Biochemist: Which surface of the target does this nanobody cover? The target is a ThiS family protein from Haloplanus, and both chains are numbered sequentially, without an antibody scheme.

Target: MDLTVYGPLRSATGEKRVSVDPAEETVAGVIDAFVDAYPRAESHLVDDDGALRPSVRVTVDGERAALDDDCPADAEVALFPAMRGGNGA

Starting nanobody: QVQLVESGGGLAKPGGSLRLSCVATGTLSGIYYMGWYRQAPGKDRELVAEIDYDSSTIYADSVKGRFTISRDDAKNAVYLQMSDLKSEDTAVYYCNIEILNENVYSISILEYWGQGTRVTVSS

Backbone model:
């Protein structure tokens, strides 16, 4: 399963695109496999209780998707972590 | 519509330094990511450094400790300070910006590239 990652997730992966092998073919399964492979990404995706942060966005083939949505092995998944608009100035 | 203007490339000796600059013109709004890529002759374009909206950075292993990326949102600029240059750093360096464009159904990325600035490191 191929993932495109954005923002601070690229600091954890070192790459724009990575592959994971989820145990379940769902969005939740993809996120679990990704966090397992790249532990430094975890805080950008989940809170201290392990719940997905509300501002995290996931797409499957460009369409917004929910955790329980099916994610076929040949899908193109993108992960967008929680973000703040250009406040760093 | 965004245009990227790169500068600061040129000829350097091994061990020397260069500072690359990239200034974006046009409308930059929302969330965007800025970075530097390079392409040596006969090779694929590779990531050199990237800085996100909260100033988190990544670097290719080959440049860690020698290159520093920074951004100046007031000037819509991204910089690459290159130190301890090596012949292997010879490439065309490209500025890149990615802007998120989202609605309730989908998310897409608007991607912009500069024309490139050549860096040559030769003894």
């Amino acid at each position: 399963m191929d993932l495109t990652v954005y923002g601070p997730l690229r600091s954890a992966t070192g790459e724009k695109r990575v592959s994971v092998d989820p145990a379940e073919e769902t969005v939740a399964g993809v996120i679990d496999a990704f966090v397992d492979a790249y532990p430094r990404a975890e805080s950008h995706l989940v809170d201290d209780d392990g719940a997905l942060r509300p501002s995290v966005r996931v797409t499957v083939d460009g369409e917004r998707a929910a955790l329980d949505d099916d994610c076929p092995a040949d899908a193109e998944v993108a992960l967008f972590p929680a973000m703040r608009g250009g406040n760093g100035a | 519509q965004v245009q990227l203007v790169e500068s600061g490339g040129g000829l350097a000796k091994p061990g020397g330094s260069l500072r690359l600059s990239c200034v974006a013109t046009g409308t930059l709004s929302g969330i965007y990511y800025m970075g530097w890529y390079r392409q040596a002759p006969g090779k694929d374009r590779e990531l050199v450094a990237e800085i996100d909206y909260d100033s988190s950075t990544i670097y290719a292993d080959s440049v860690k400790g020698r290159f520093t990326i920074s951004r100046d949102d007031a000037k819509n600029a991204v910089y690459l300070q290159m130190s301890d240059l090596k012949s292997e750093d010879t490439a065309v360096y490209y500025c890149n910006i990615e802007i998120l464009n989202e609605n309730v159904y989908s998310i897409s990325i608007l991607e912009y590239w500069g024309q490139g600035t050549r860096v040559t490191v030769s003894s």

Structural biologist: It covers strands bearing target Y6, T59 and F80, a helical stretch at R10, and loops around K16, R64 and M83. The structures and binding effects we discuss are all computed, and none is measured. Each variant is compared with the baseline, the best design so far.

Biochemist: Binder E50 forms a salt bridge with target R10, and binder E102 with target R57 and R64. Is E50->P with E102->M affinity-enhancing, affinity-reducing or neutral?

Structural biologist: Affinity-reducing, by prediction, so the starting design stays. The variant cannot be placed reliably on the target. Removing two acids that face arginines probably hurts, and proline may distort the strand, but these effects cannot be separated.

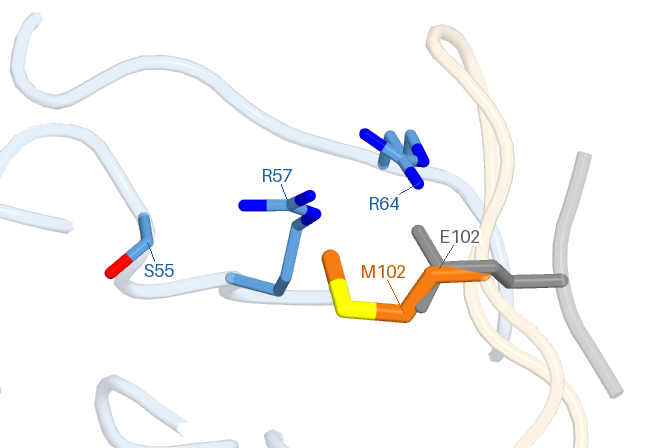
E102->M overlaid on the earlier pose near target S55, R57 and R64, with the old side chain gray, the new one orange and target residues blue. Each close-up shows one of several predicted models, with close polar atoms joined by dashes; some don't hold up in repeat predictions, and the text doesn't count them.

Biochemist: I31, in CDR1, rests against target M83. Give me a call on I31->E: keep, cut or indifferent?

Structural biologist: Keep; predicted binding improves, and this becomes the baseline. E31 forms a salt bridge with target R57, while binder Y33 gains a hydrogen bond to the target's G7 backbone and binder L100 meets target Y6. An acid probably suits this spot because it reaches a positive charge that isoleucine cannot use.

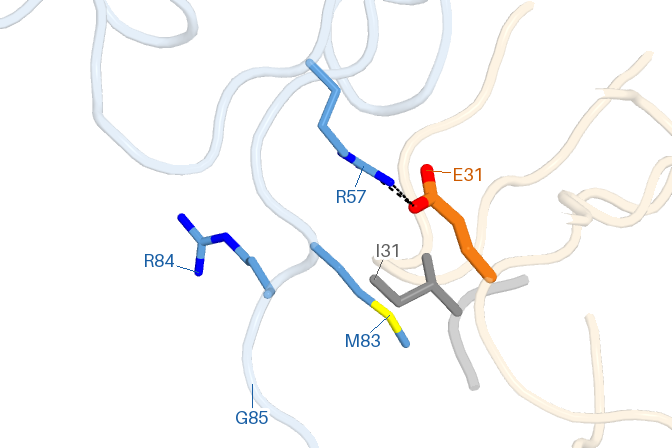
I31->E with target R57, M83, R84 and G85.

Biochemist: Y53, in CDR2, lies against target G7 and M83. What does Y53->E do to the interaction?

Structural biologist: Nothing notable; the modelled interaction holds, and the baseline keeps tyrosine. Glutamate only grazes target M83, and binder E50 loses a salt bridge to target K16. The ring seems dispensable in this baseline.

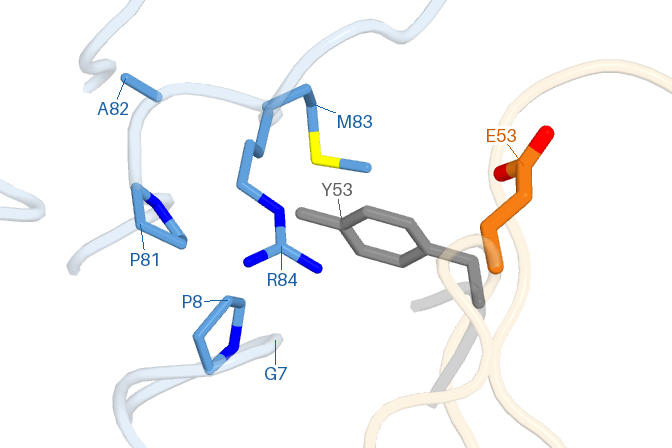
Y53->E with target G7, P8 and P81 through R84.

Biochemist: Binder Y33 contacts target Y6 and G7, hydrogen-bonding to the latter's backbone, and I109 in CDR3 contacts target Y6 and F80. Would you expect Y33->I with I109->V to destabilise the complex?

Structural biologist: No, it is predicted to be stabilised, and both changes carry forward. I33 only brushes target Y6 and R10, while V109 retains Y6. Binder Y37 now contacts target K16 and binder E111 pairs with its charge, although E31 loses its bridge. Smaller side chains may let the surfaces settle differently, but neither change can take the credit alone.

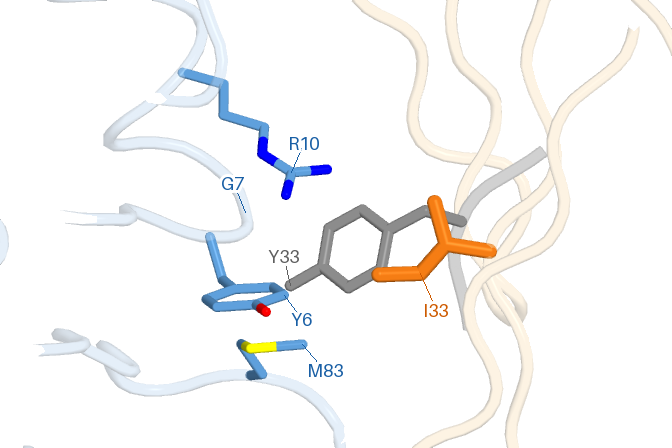
Y33->I with target Y6, G7, R10 and M83.

Biochemist: Binder I58 touches target R10 and S11. I107, in CDR3, sits against target R57, T59 and F80, with a backbone hydrogen bond to G62. Does I58->L with I107->V improve on the baseline?

Structural biologist: No, predicted binding declines. L58 merely skims target G7, P8 and S11, and V107 loses R57 while keeping its other partners. Both remain hydrophobic, so poorer shape matching at either site is the likely cost.

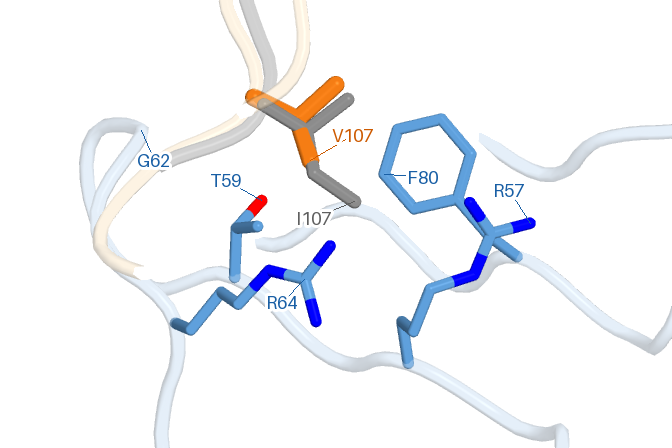
I107->V with target R57, T59, G62, R64 and F80.

Biochemist: Binder Y53 now leans on target M83, and I107 has those same partners. How would you classify Y53->R with I107->L?

Structural biologist: As affinity-reducing in the prediction. R53 finds no lasting partner and L107 loses target T59, though binder Y37 gains a hydrogen bond to target R10. Positive charge near a basic surface could be responsible, as could leucine's different branching.

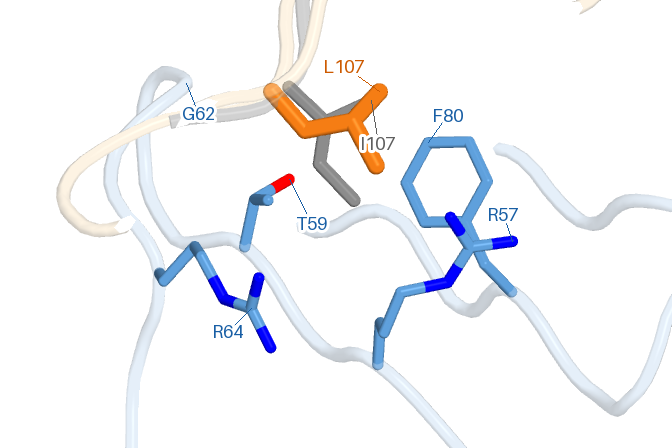
I107->L with target R57, T59, G62, R64 and F80.

Biochemist: Take I107->H alone, at that patch of target R57, T59 and F80. Keep, cut or indifferent?

Structural biologist: Cut; computed binding worsens greatly. No dependable pose emerges, so the new contacts are unknown. A flat, polar ring probably substitutes badly for a branched hydrocarbon against phenylalanine and the arginine's aliphatic stem.

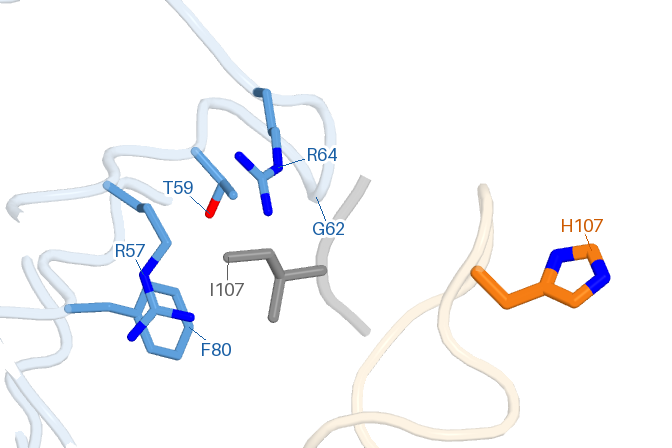
I107->H overlaid on the earlier pose near target R57, T59, G62, R64 and F80.

Biochemist: S56, in CDR2, has no consistent contact with the target. Say what S56->G does to the interaction.

Structural biologist: It tightens the predicted interaction and joins the baseline. G56 hardly reaches target S11, but the binder shifts. Its E31 regains the bridge to target R57 and adds a backbone hydrogen bond to Y6, and its I33 meets target G7, while Y37 and E102 give up some packing. Glycine's backbone freedom may allow better seating elsewhere.

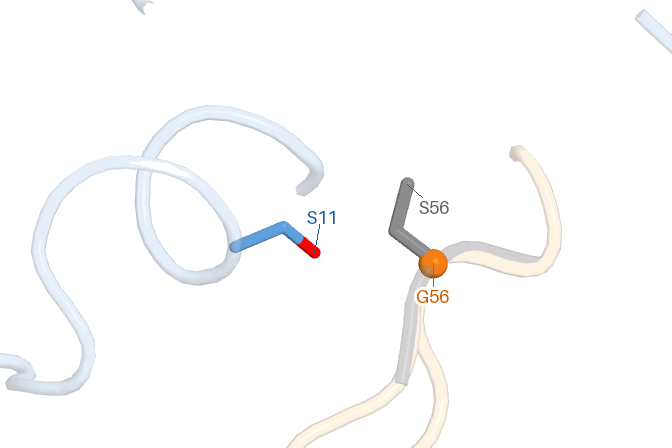
S56->G near target S11, with the old binder overlaid on the new pose.

Biochemist: V104, in CDR3, only grazes target R64. Would V104->Q destabilise the complex?

Structural biologist: Yes, that is the prediction. Glutamine touches R64 just as lightly, but binder E31 loses its bridge, I33 leaves target G7, and binder D54 loses a hydrogen bond to the target's R84 backbone. The local contacts don't explain this; loop shape might.

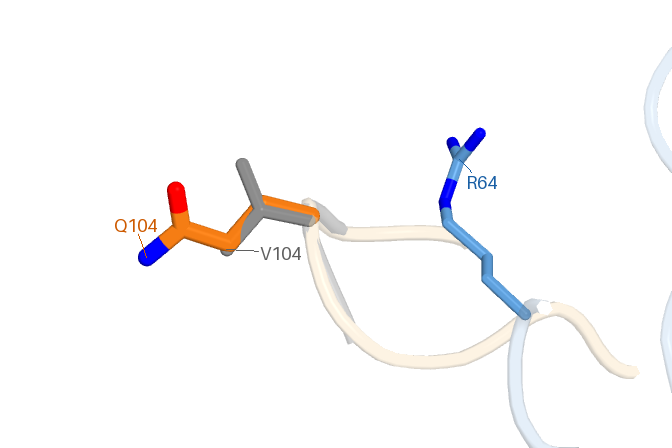
V104->Q beside target R64.

Biochemist: E102, in CDR3, pairs with target R57 and R64. Does the E102->D version bind better than the baseline?

Structural biologist: No, modelled binding declines. Aspartate keeps both salt bridges, but the pose moves and binder E31 loses target Y6, R57 and M83, despite gains at binder Y37 and I58. The shorter acid may preserve its pairings by pulling the binder out of position.

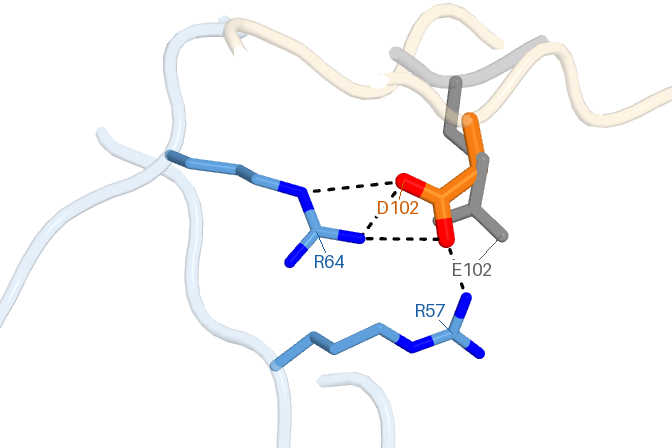
E102->D with target R57 and R64.

Biochemist: E50, in CDR2, has its salt bridge to target R10. Classify E50->N.

Structural biologist: Predicted to be strongly affinity-reducing. There is no trustworthy pose to inspect, but asparagine is shorter and neutral, so losing the charge pair is the likely cause.

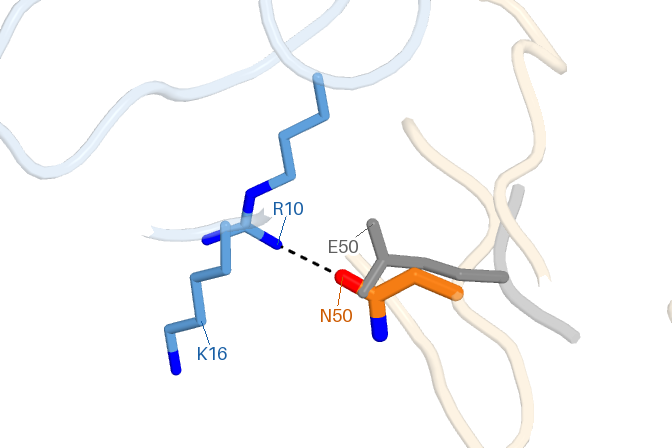
E50->N with target R10 and K16.

Biochemist: S106, in CDR3, lightly touches target G62, E63 and R64. What is your call on S106->G?

Structural biologist: Cut; predicted binding is much worse. Those light contacts persist, yet binder E31 loses its bonds to target Y6 and R57, and binder I33 leaves target G7. Glycine may loosen this stretch, where the binder's Y105 and I107 both make backbone hydrogen bonds with the target.

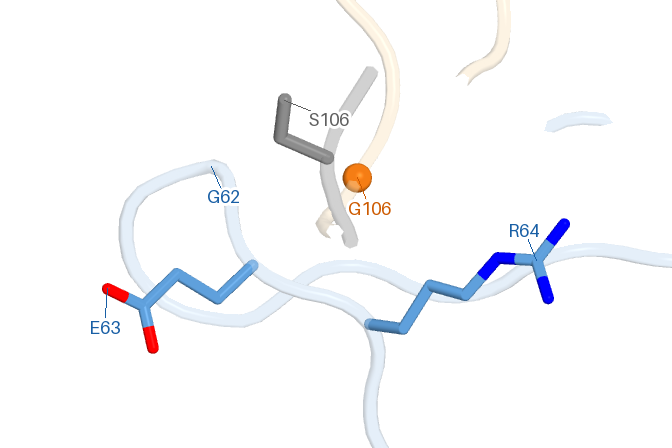
S106->G with target G62, E63 and R64.

Biochemist: Those two binder positions again: E50 bridges to target R10, and S106 skims target G62 through R64. What does E50->N with S106->T do?

Structural biologist: It greatly loosens the computed interaction. N50 hydrogen-bonds to R10 and T106 brushes G62 and R64, while binder E31 and D54 lose bonds. A neutral hydrogen bond seems a poor replacement for the salt bridge. Since E50->N alone is already so costly, threonine's effect is unclear.

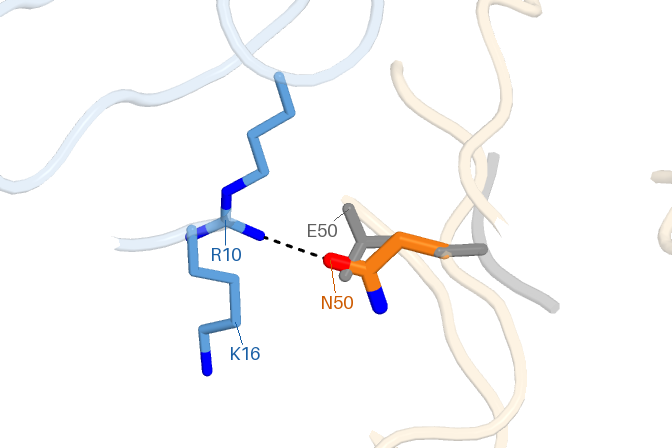
E50->N in the double variant, with target R10 and K16.

Biochemist: Binder E31 bridges to target R57, hydrogen-bonds with Y6 and M83, and lies against M83. Would you expect the reversal E31->I to destabilise the complex?

Structural biologist: Yes, severely, according to the prediction. Isoleucine retains only the packing against M83, and binder I33, D52 and Y53 lose contacts along target Y6 through P8. This suggests that glutamate helps position CDR1 and CDR2 together.

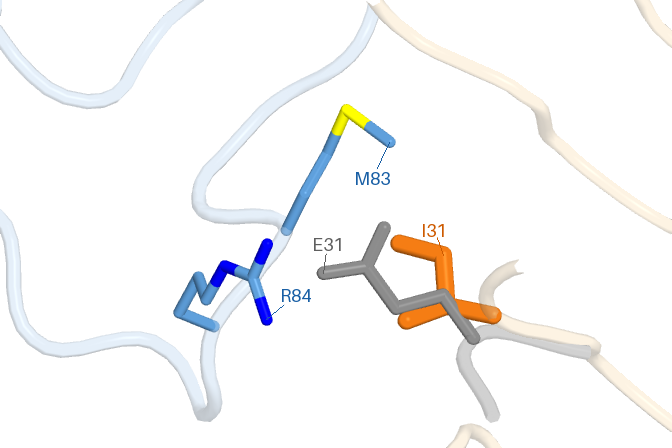
E31->I near target M83 and R84, with the old binder overlaid on the new pose.

Biochemist: I33, in CDR1, rests on target Y6 and G7. Compared with the baseline, does I33->S improve binding?

Structural biologist: No, predicted binding falls sharply. Serine only grazes target R10, and binder E31, Y53 and E98 all lose interactions with target Y6. A small polar group probably lacks the hydrophobic bulk to support that part of the interface.

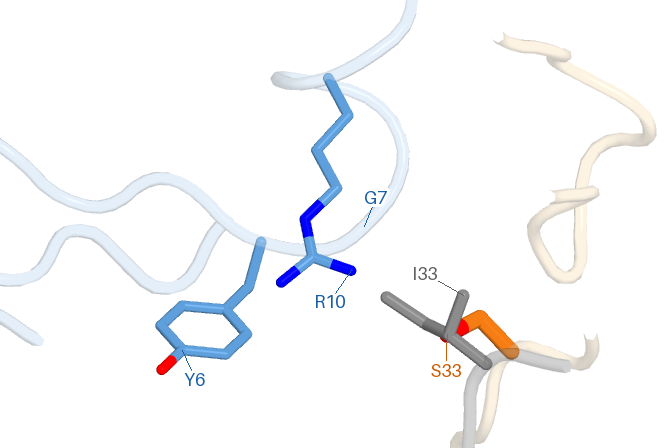
I33->S with target Y6, G7 and R10.

Biochemist: N103, in CDR3, hydrogen-bonds through its backbone to target R64. Is N103->G affinity-enhancing, affinity-reducing or neutral?

Structural biologist: Affinity-reducing, as modelled. The backbone bond survives and some packing appears elsewhere, but binder E31 loses its bonds to target Y6 and R57, and binder I33 also leaves Y6. Extra loop flexibility may alter the seating.

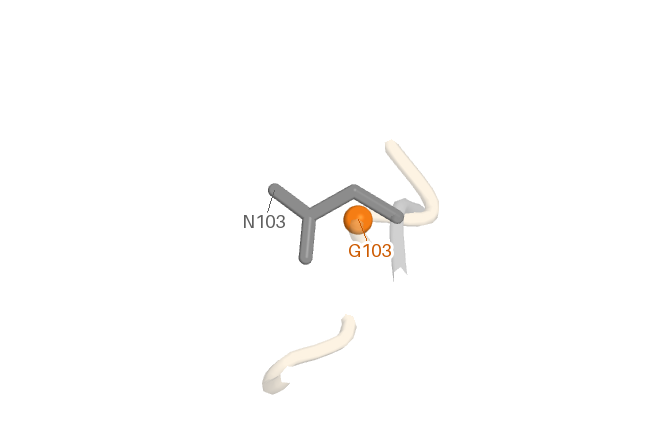
N103->G, with no target residue near enough to draw.

Biochemist: The binder's T57, in CDR2, just reaches target S11. Keep, cut or indifferent on T57->Y?

Structural biologist: Cut; expected binding worsens. Tyrosine contacts N87 in the target's tail, but binder E31 again loses target Y6 and R57, and binder I33 loses target G7. Accommodating the ring may cost more than its new contact returns.

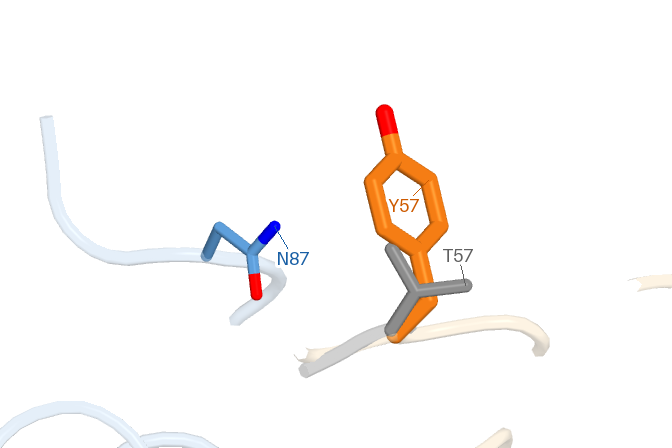
T57->Y near target N87, with the old binder overlaid on the new pose.

Biochemist: Back to binder E102 and its bridges to target R57 and R64. Say what E102->Q does to the interaction.

Structural biologist: It loosens the predicted interaction drastically. Glutamine loses both bridges and lies against target M83 in a shifted pose, while binder E31 trades target R57 for R84. Glutamine is about glutamate's size, so the missing charge is the likely cause.

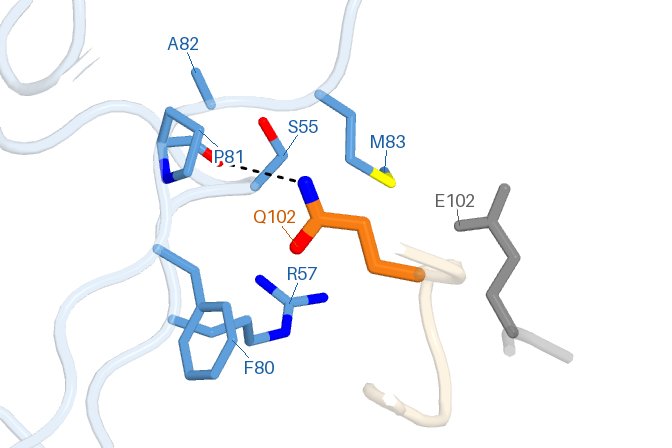
E102->Q near target R57, F80 and M83, with the old binder overlaid on the new pose.

Biochemist: Which design comes out best overall?

Structural biologist: The one carrying I31->E, Y33->I, S56->G and I109->V. It is predicted to bind far better than the start, with moderate confidence in the modelled interface.

Final nanobody: QVQLVESGGGLAKPGGSLRLSCVATGTLSGEYIMGWYRQAPGKDRELVAEIDYDSGTIYADSVKGRFTISRDDAKNAVYLQMSDLKSEDTAVYYCNIEILNENVYSISVLEYWGQGTRVTVSS

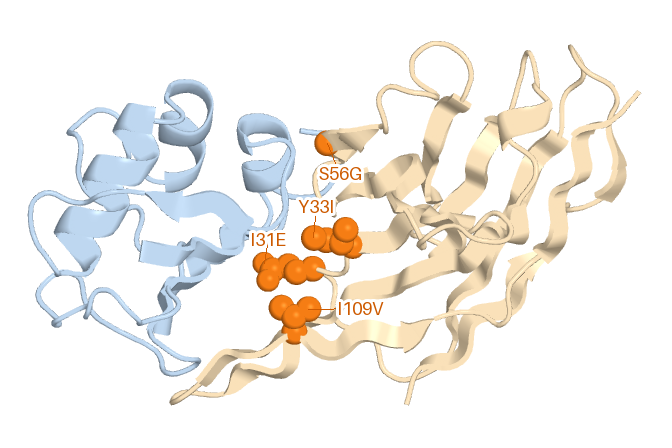
The final complex, with the target pale blue, the binder pale orange and side chains that differ from the start as orange spheres.

Biochemist: So what does this target want from a binder?

Structural biologist: The predictions favor acids placed against its basic residues: binder E31 at target R57, binder E50 at target R10, and binder E102 at target R57 and R64, where length appears to matter as well as charge. Binder E98 and E111 also pair with target K16, though no variant tests them.

They also favor hydrophobic side chains over target Y6, T59 and F80, supplied by binder I33, L100, I107 and V109, alongside backbone hydrogen bonds from CDR3 to target G62 and R64.

In the binder, they argue against neutralising the acids at 31, 50 and 102, or placing serine at 33, histidine at 107, glutamine at 104 or tyrosine at 57. Glycine is favored at 56 but disfavored at 103 and 106, so even a position with little side-chain contact should be judged by how the whole binder sits.